Substitutions in a minibinder against a Kribbella sigma-24 subunit

A phenylalanine with an arginine beside it marks one edge of this largely helical site. The target is the ECF-subfamily sigma-24 subunit of RNA polymerase from Kribbella, and the binder is a 92-residue miniprotein. All structures and binding effects described here are inferred by computation, and none has been observed experimentally.

Target sequence: MPTMRSRPSDHAADRRPRHQPSATAAEHLCDTHSAALFSLALALTGDRVRAEGVVVDVISAACSMLSLPDVELRHELSRRTYRRCTAAGPGHASTVGTEEGRQRAALSLVRFGGLDYCETAAVLGLPSPEVARLLNSGLHELVLTPEHPRP

Starting binder: MSEEFSPEEREIILELIRRKNEELIEEFLEEVEEFEEFLKERGYEDDAEIIRALKELVENADPEEKAMAVYVAKQIYEDVYERVMEEEEEEE

This is the structural model for those sequences.
Amino acid sequence: MPTMRSRPSDHAADRRPRHQPSATAAEHLCDTHSAALFSLALALTGDRVRAEGVVVDVISAACSMLSLPDVELRHELSRRTYRRCTAAGPGHASTVGTEEGRQRAALSLVRFGGLDYCETAAVLGLPSPEVARLLNSGLHELVLTPEHPRP
Amino acid sequence: MSEEFSPEEREIILELIRRKNEELIEEFLEEVEEFEEFLKERGYEDDAEIIRALKELVENADPEEKAMAVYVAKQIYEDVYERVMEEEEEEE
């Protein structure tokens, strides 16, 4: 059975001032995933410019994964974002060596990456009960912020 | 095909990321403003105050924190939106 094609011609639609004819796959990845990955990277790095660079790198390397379902793709992109954000390197210290850093990482992987606590544990390299504890402690701090003492 | 996007495509990806983040923030703020007006017109005054606070949270956030602020605000927004829309359907 031949594939049915009912789309009109696109030549009349090219009145836009600029177009990027080779960017269709990049547009899909960015439209679908970039906001979540950027939020994850920003939470992990604390630096907008660094977070942008990480997300560019992660999306740029995603060509071989374009056939994955969006949920699976999000999880893999999130794992790669985490690795790039937490790798020790020149001029940037890892924050996951502290309790607060691990809490932030766990919360961010769940909230922005969509990982469950077992998947998060695998990414962090921690036992699942430890991740459950980190998530419970982190949620408590987000929901209840004592006015006094301060931070 | 290629294992990675080209250097030229990487610059496009950065621009797309920045544009997407700006679009989502702008769309969210417009949606919040429209919903606040709806809530006031329909008599949901306490909810309207909550929604106004979400708008202020996002608008006052530093540029580095706006994406996080929008994410947090959206979860609260959706909770209020779902509850109010269920109440509106029951009145009809």

Initially, binder helix 1 lies across target residues including Ala26, Cys30, Val55 and Val56, with salt bridges from binder Arg10 and Arg18 to target Asp57 and Glu52. Helix 3 reaches the target's Phe38, Arg111 and Phe112. Each variant is built on and compared with the best design so far, called the reference. Substitutions are always in the binder.

Variant 1. With glutamate 31 to arginine, aspartate 46 to asparagine and tyrosine 71 to phenylalanine, the binder is predicted to perform better than the start. Only position 71, on helix 3, touches the target steadily. Tyrosine lay against target Arg111 and Phe112, whereas phenylalanine meets Ala35, Ala36 and Phe112, a nonpolar patch that plausibly suits a ring without a hydroxyl. Binder Glu64, Glu65 and Met68 also gain contacts. All three substitutions enter the reference and share the credit.

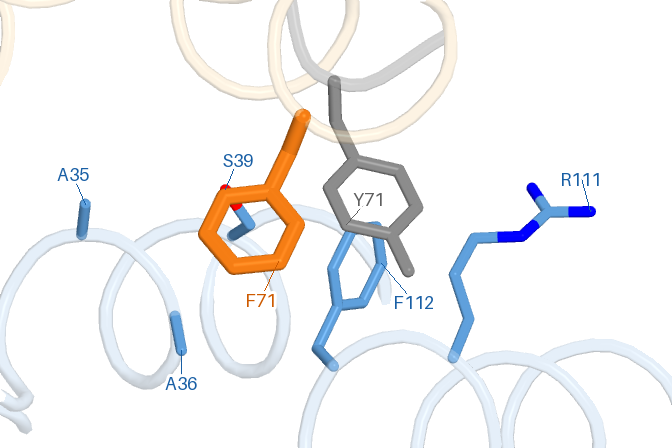
Tyrosine 71 to phenylalanine near Ala35, Ala36 and Phe112, with the old side chain gray, the new one orange and target residues blue. Dashes in these pictures mark polar contacts in a single prediction; a bond that most other predictions lack is treated as absent in the text.

Variant 2. For glutamate 9 to aspartate, arginine 18 to leucine and phenylalanine 71 to leucine, predicted binding is greatly weakened. Leu18 cannot keep the salt bridge to target Glu52, and Leu71 leaves the nonpolar patch for target Ser64. Asp9 pairs with target Arg48, but in a different binding pose. Either lost anchor could be responsible.

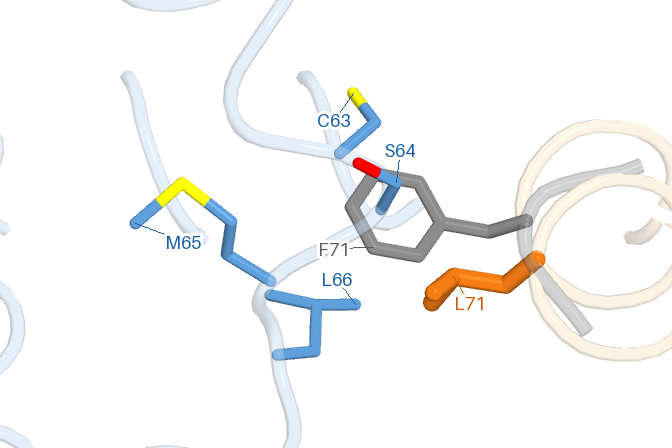
Phenylalanine 71 to leucine near target Cys63 and Ser64, with the old binder superposed on the new pose.

Variant 3. With leucine 16 to methionine and leucine 24 to tyrosine, both on helix 1, association is disfavored in the model. Met16 keeps target Glu27 and Cys30 but loses Ala26, while position 24 still rests on target Ala35. Branched leucine may fit this surface better than flexible methionine.

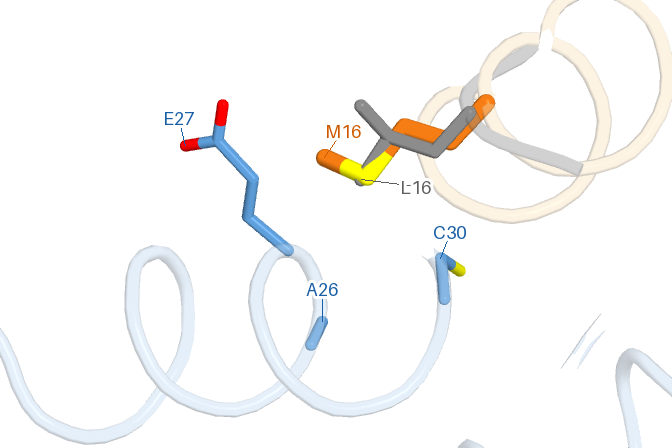
Leucine 16 to methionine beside target Ala26, Glu27 and Cys30.

Variant 4. The variant with glutamine 75 to glutamate and aspartate 79 to lysine is expected to bind more avidly than the reference. Neither helix 3 position had a steady target contact. Glu75 now forms a salt bridge with target Arg111, while Lys79 remains free. The new charge pair is the likeliest explanation, and both substitutions are carried forward.

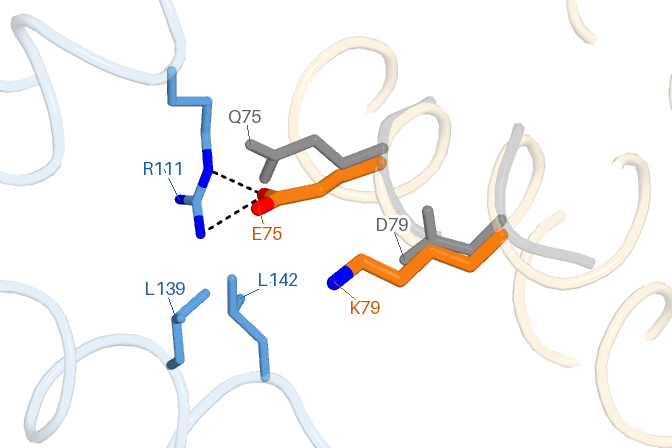
Glutamine 75 to glutamate and aspartate 79 to lysine, shown with target Arg111 and the old binder superposed on the new pose.

Variant 5. Isoleucine 17 to phenylalanine with glutamate 75 to aspartate gives much lower predicted affinity. On helix 1, Ile17 sat against target Val55 and Val56. The ring gives up Val56 and spreads toward Ser34, Phe38 and Glu52, perhaps because it is too bulky. Asp75, one carbon shorter than glutamate, loses the bridge to target Arg111.

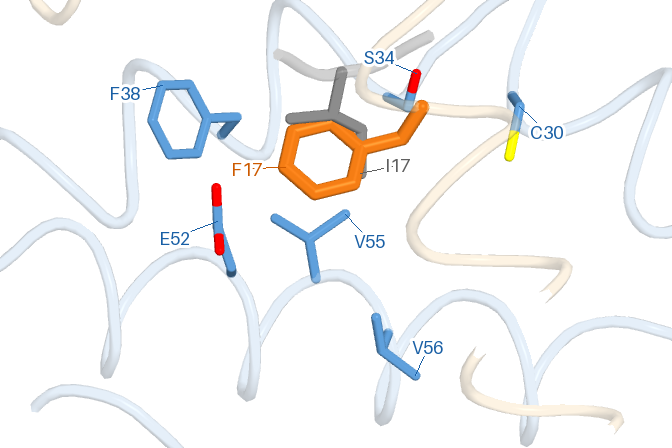
Isoleucine 17 to phenylalanine among target Ser34, Phe38, Glu52, Val55 and Val56.

Variant 6. With leucine 14 to valine, lysine 20 to arginine and aspartate 47 to glutamate, the binder performs far worse in the prediction. On helix 1, the shorter Val14 retains target Val56 but no longer reaches Glu52. Lys20 donated a hydrogen bond to the backbone of target Asp31, which Arg20 here only grazes. Position 47 stays off the target. Weaker helix 1 packing may explain the decline.

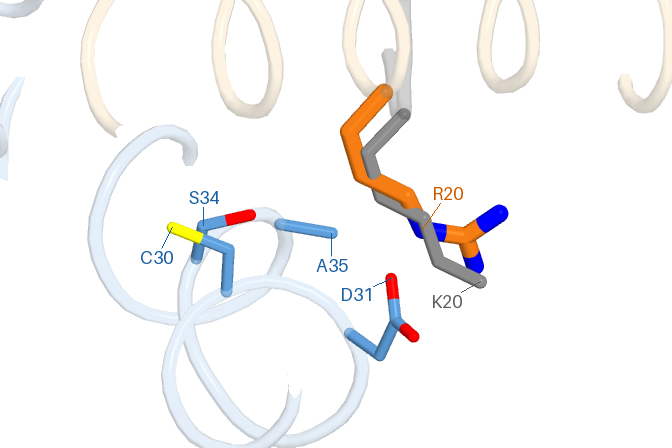
Lysine 20 to arginine near target Cys30, Asp31, Ser34 and Ala35.

Variant 7. For lysine 20 to histidine and isoleucine 76 to valine, computed binding is sharply weakened. His20 touches target Cys30 and hydrogen-bonds to Asp31, though the backbone bond is gone. Position 76 has no steady contact in either form. These modest changes do not readily explain so large a loss.

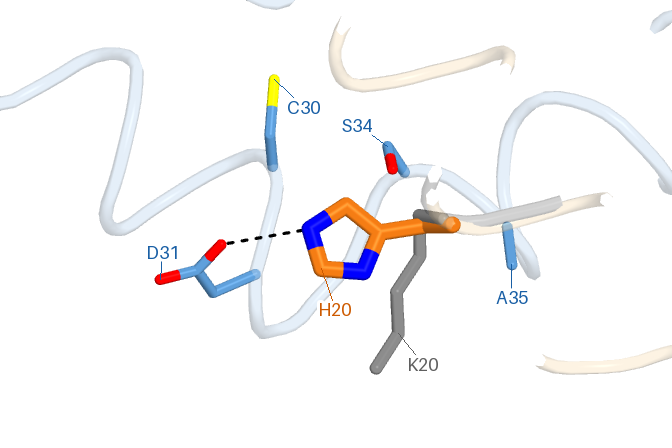
Lysine 20 to histidine beside target Cys30 and Asp31.

Variant 8. With isoleucine 13 to threonine and lysine 20 to isoleucine, modelled association is on par with the reference, which is retained. On helix 1, Thr13 keeps target Val56 and Ile59 but loses Ser60, probably preserving enough of isoleucine's branched shape. Ile20 trades target Asp31 for Cys30, so the hydrogen bond appears dispensable.

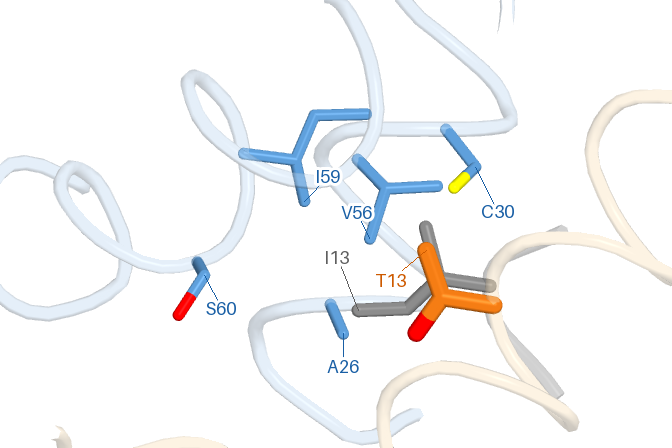
Isoleucine 13 to threonine near target Val56, Ile59 and Ser60.

Variant 9. The variant with glutamate 3 to glutamine and leucine 14 to phenylalanine is predicted to bind far less avidly. Gln3, in the N-terminal loop, only brushes the target. Phe14 keeps target Val56 but loses Glu52, and binder Arg18 loses its bridge to that glutamate. A rigid ring may displace its neighbors.

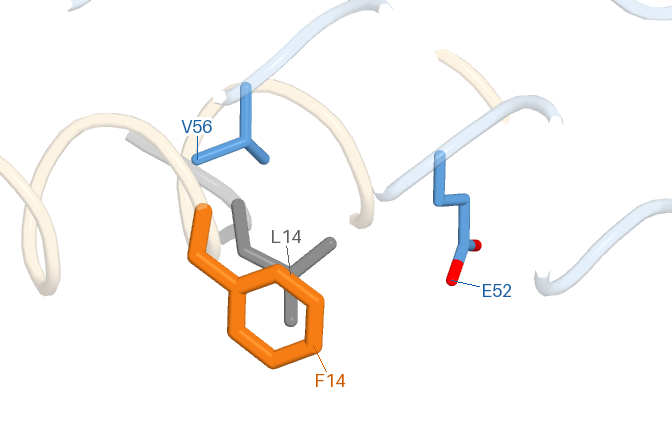
Leucine 14 to phenylalanine beside target Glu52 and Val56.

Variant 10. Glutamate 9 to methionine, arginine 83 to phenylalanine and glutamate 87 to aspartate give lower computed affinity. Met9 gains a contact with target Ala23, while the other two positions stay clear. As the pose shifts, binder Glu64 loses target Arg48, and Met68 loses Ser39 and Ala43. The gain on helix 1 apparently fails to offset the losses on helix 3.

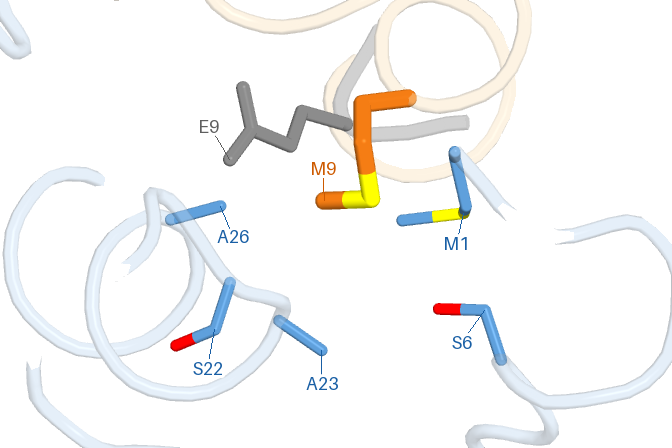
Glutamate 9 to methionine near target Ala23, with the old binder superposed on the new pose.

Variant 11. With isoleucine 50 to serine and methionine 68 to leucine, the binder is expected to perform far worse. Met68 on helix 3 spanned target Ser39, Leu42, Ala43 and Phe112, whereas leucine reaches only Ala43. Methionine's long, unbranched chain seems better suited to this pocket. Ser50, away from the target, could also loosen the binder's fold.

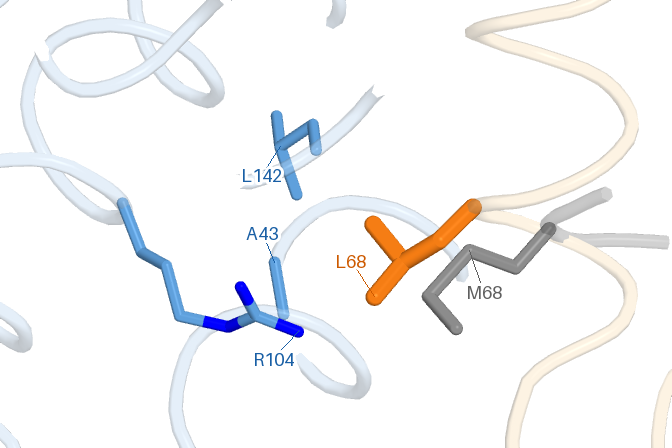
Methionine 68 to leucine near target Ala43, with the old binder superposed on the new pose.

Variant 12. For phenylalanine 5 to asparagine, leucine 14 to lysine and glutamate 87 to leucine, predicted binding is essentially unchanged, and the reference stands. The loop residue Phe5 lay against target Ser22, Ser60 and Cys63, and asparagine merely skims Ser60. Lys14 keeps target Glu52 and Val56, probably because its aliphatic stem can replace leucine. Leu87 has no steady contact.

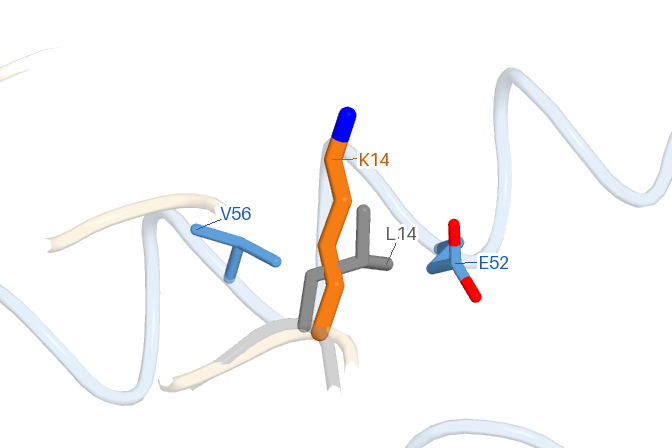
Leucine 14 to lysine beside target Glu52 and Val56.

Variant 13. With phenylalanine 5 to valine and glutamate 64 to tryptophan, computed association matches the reference, and neither is kept. Val5 retains only target Ser60. Trp64 leaves target Arg48 for Leu42, Ala43, Arg104, Leu107 and Phe112, and hydrogen-bonds to Ser108. Binder Met68 meanwhile loses most of its pocket, so the ring seems to replace packing more than add to it.

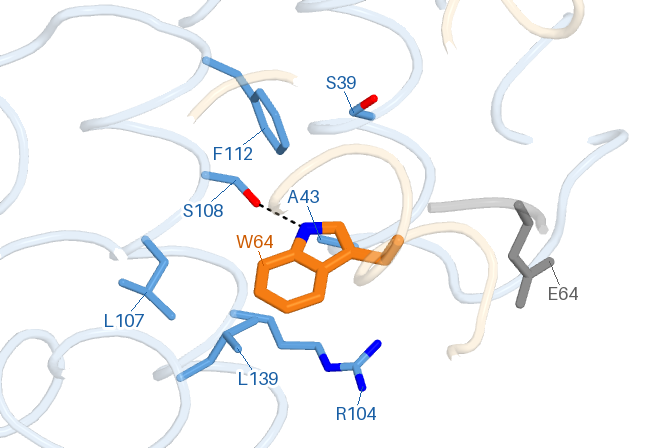
Glutamate 64 to tryptophan among target Ala43, Arg104, Leu107, Ser108 and Phe112, with the old binder superposed on the new pose.

Variant 14. The variant with isoleucine 17 to asparagine and isoleucine 76 to serine is predicted to bind far less avidly. No reliable pose emerges, so new contacts cannot be assigned. A polar amide is probably a poor partner for target Val55 and Val56, and Ser76 may weaken the binder's own packing.

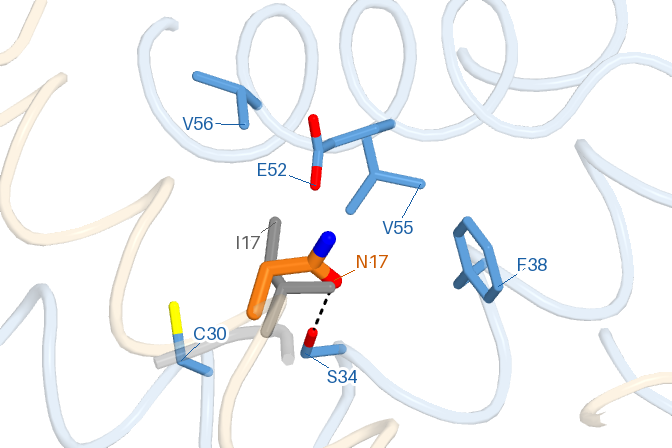
Isoleucine 17 to asparagine, shown with target Phe38, Val55 and Val56.

Variant 15. Glutamate 3 to tryptophan with leucine 14 to tyrosine gives much lower modelled affinity. Trp3 only grazes target Cys63. Tyr14 keeps target Glu52 and Val56, yet the pose shifts, and binder Glu64 and Met68 lose target Arg48 and Ser39. Aromatic bulk at position 14 again looks unfavorable, although both rings came with a substitution at position 3.

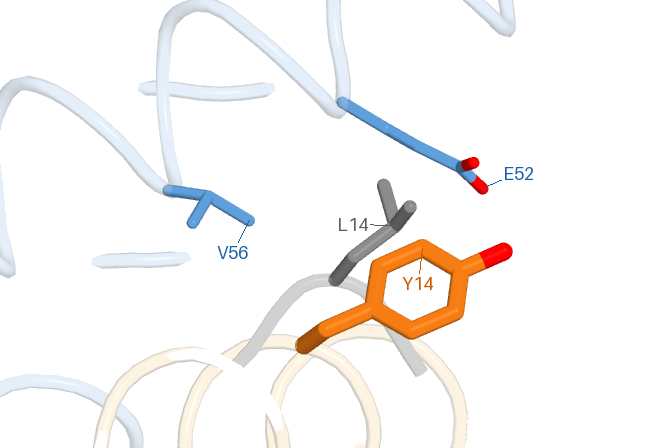
Leucine 14 to tyrosine beside target Glu52 and Val56.

Variant 16. With lysine 20 to arginine and glutamate 65 to tyrosine, the binder is predicted to perform better, and both enter the reference. Arg20 here preserves the hydrogen bond to the backbone of target Asp31, suggesting that arginine alone does not explain variant 6. On helix 3, Tyr65 touches target Leu42 as glutamate did, and an uncharged ring plausibly suits that leucine better. The two contributions cannot be separated.

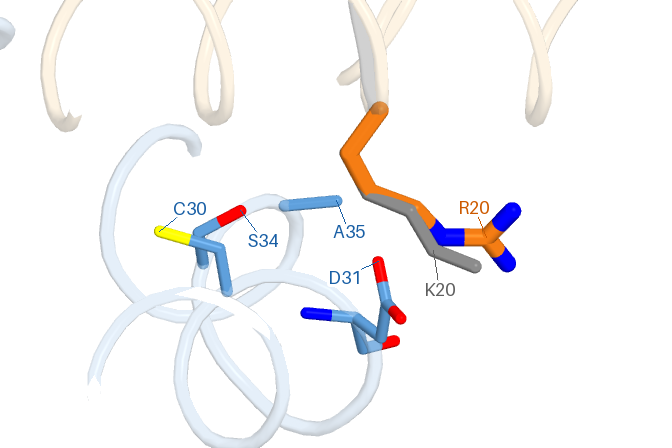
Lysine 20 to arginine near target Cys30 and Asp31.

Variant 17. For asparagine 21 to arginine and isoleucine 50 to asparagine, computed binding is about the same, so neither is adopted. Asn21 on helix 1 was marginal to the interface. Arginine lies against target Phe38 and bridges to Glu52, which binder Arg18 already engages, perhaps making the new bridge redundant. Tolerance of a polar residue at position 50 points toward Leu68 as the problem in variant 11.

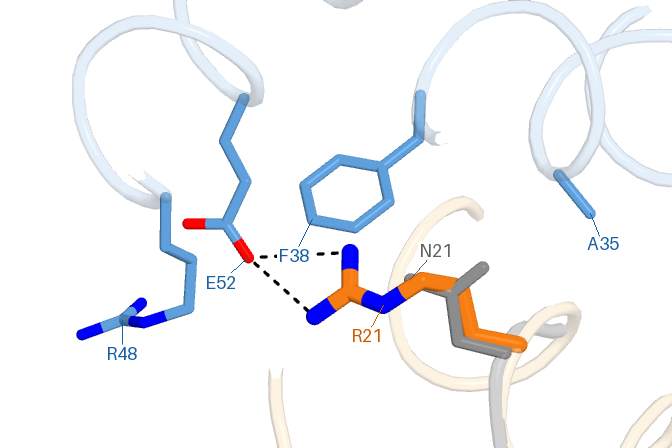
Asparagine 21 to arginine near target Phe38 and Glu52.

Variant 18. With tyrosine 65 to glutamate and methionine 68 to isoleucine, predicted association is strongly disfavored. Glu65 makes only glancing contact with target Leu42. Ile68 keeps target Ser39, Leu42 and Phe112 but loses Ala43. Both substitutions thin the same patch, which probably accounts for the loss.

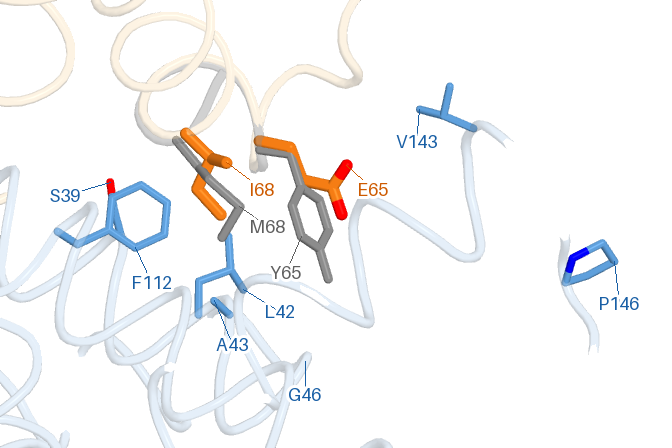
Methionine 68 to isoleucine and tyrosine 65 to glutamate near target Ser39, Leu42, Ala43 and Phe112.

The best design overall is variant 16, which is predicted to bind far better than the start and has a confidently modelled interface. It carries Arg20, Arg31, Asn46, Tyr65, Phe71, Glu75 and Lys79.

Final binder: MSEEFSPEEREIILELIRRRNEELIEEFLERVEEFEEFLKERGYENDAEIIRALKELVENADPEYKAMAVFVAKEIYEKVYERVMEEEEEEE

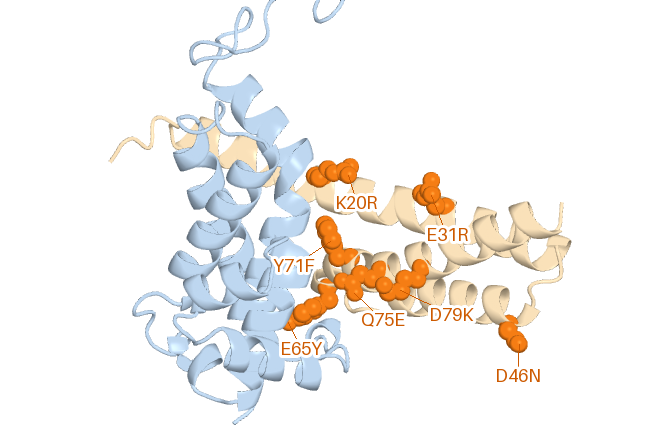
The final complex, with the target pale blue, the binder pale orange and side chains that differ from the start as orange spheres.

The predictions favor a binder that covers two nonpolar patches and pairs with the charges around them, though no substitution was examined alone. On helix 1, they favor medium-sized aliphatic side chains: Ile13, Leu14 and Ile17 around target Val56, and Leu16 against Cys30. Threonine at 13 and lysine at 14 appear tolerable. On helix 3, they favor flexible Met68 in the pocket by target Ala43, with aromatic rings at 65 against Leu42 and at 71 against Ala35, Ala36 and Phe112.

Around these patches, the favored design pairs binder Arg10, Arg18, Glu64 and Glu75 with target Asp57, Glu52, Arg48 and Arg111, respectively, and places Arg20 at Asp31. Binder position 5 seems permissive. The predictions argue against rings at 14 or 17, valine at 14, asparagine at 17, histidine at 20, leucine at 18 or 71, branched replacements for Met68 and a shortened acid at 75.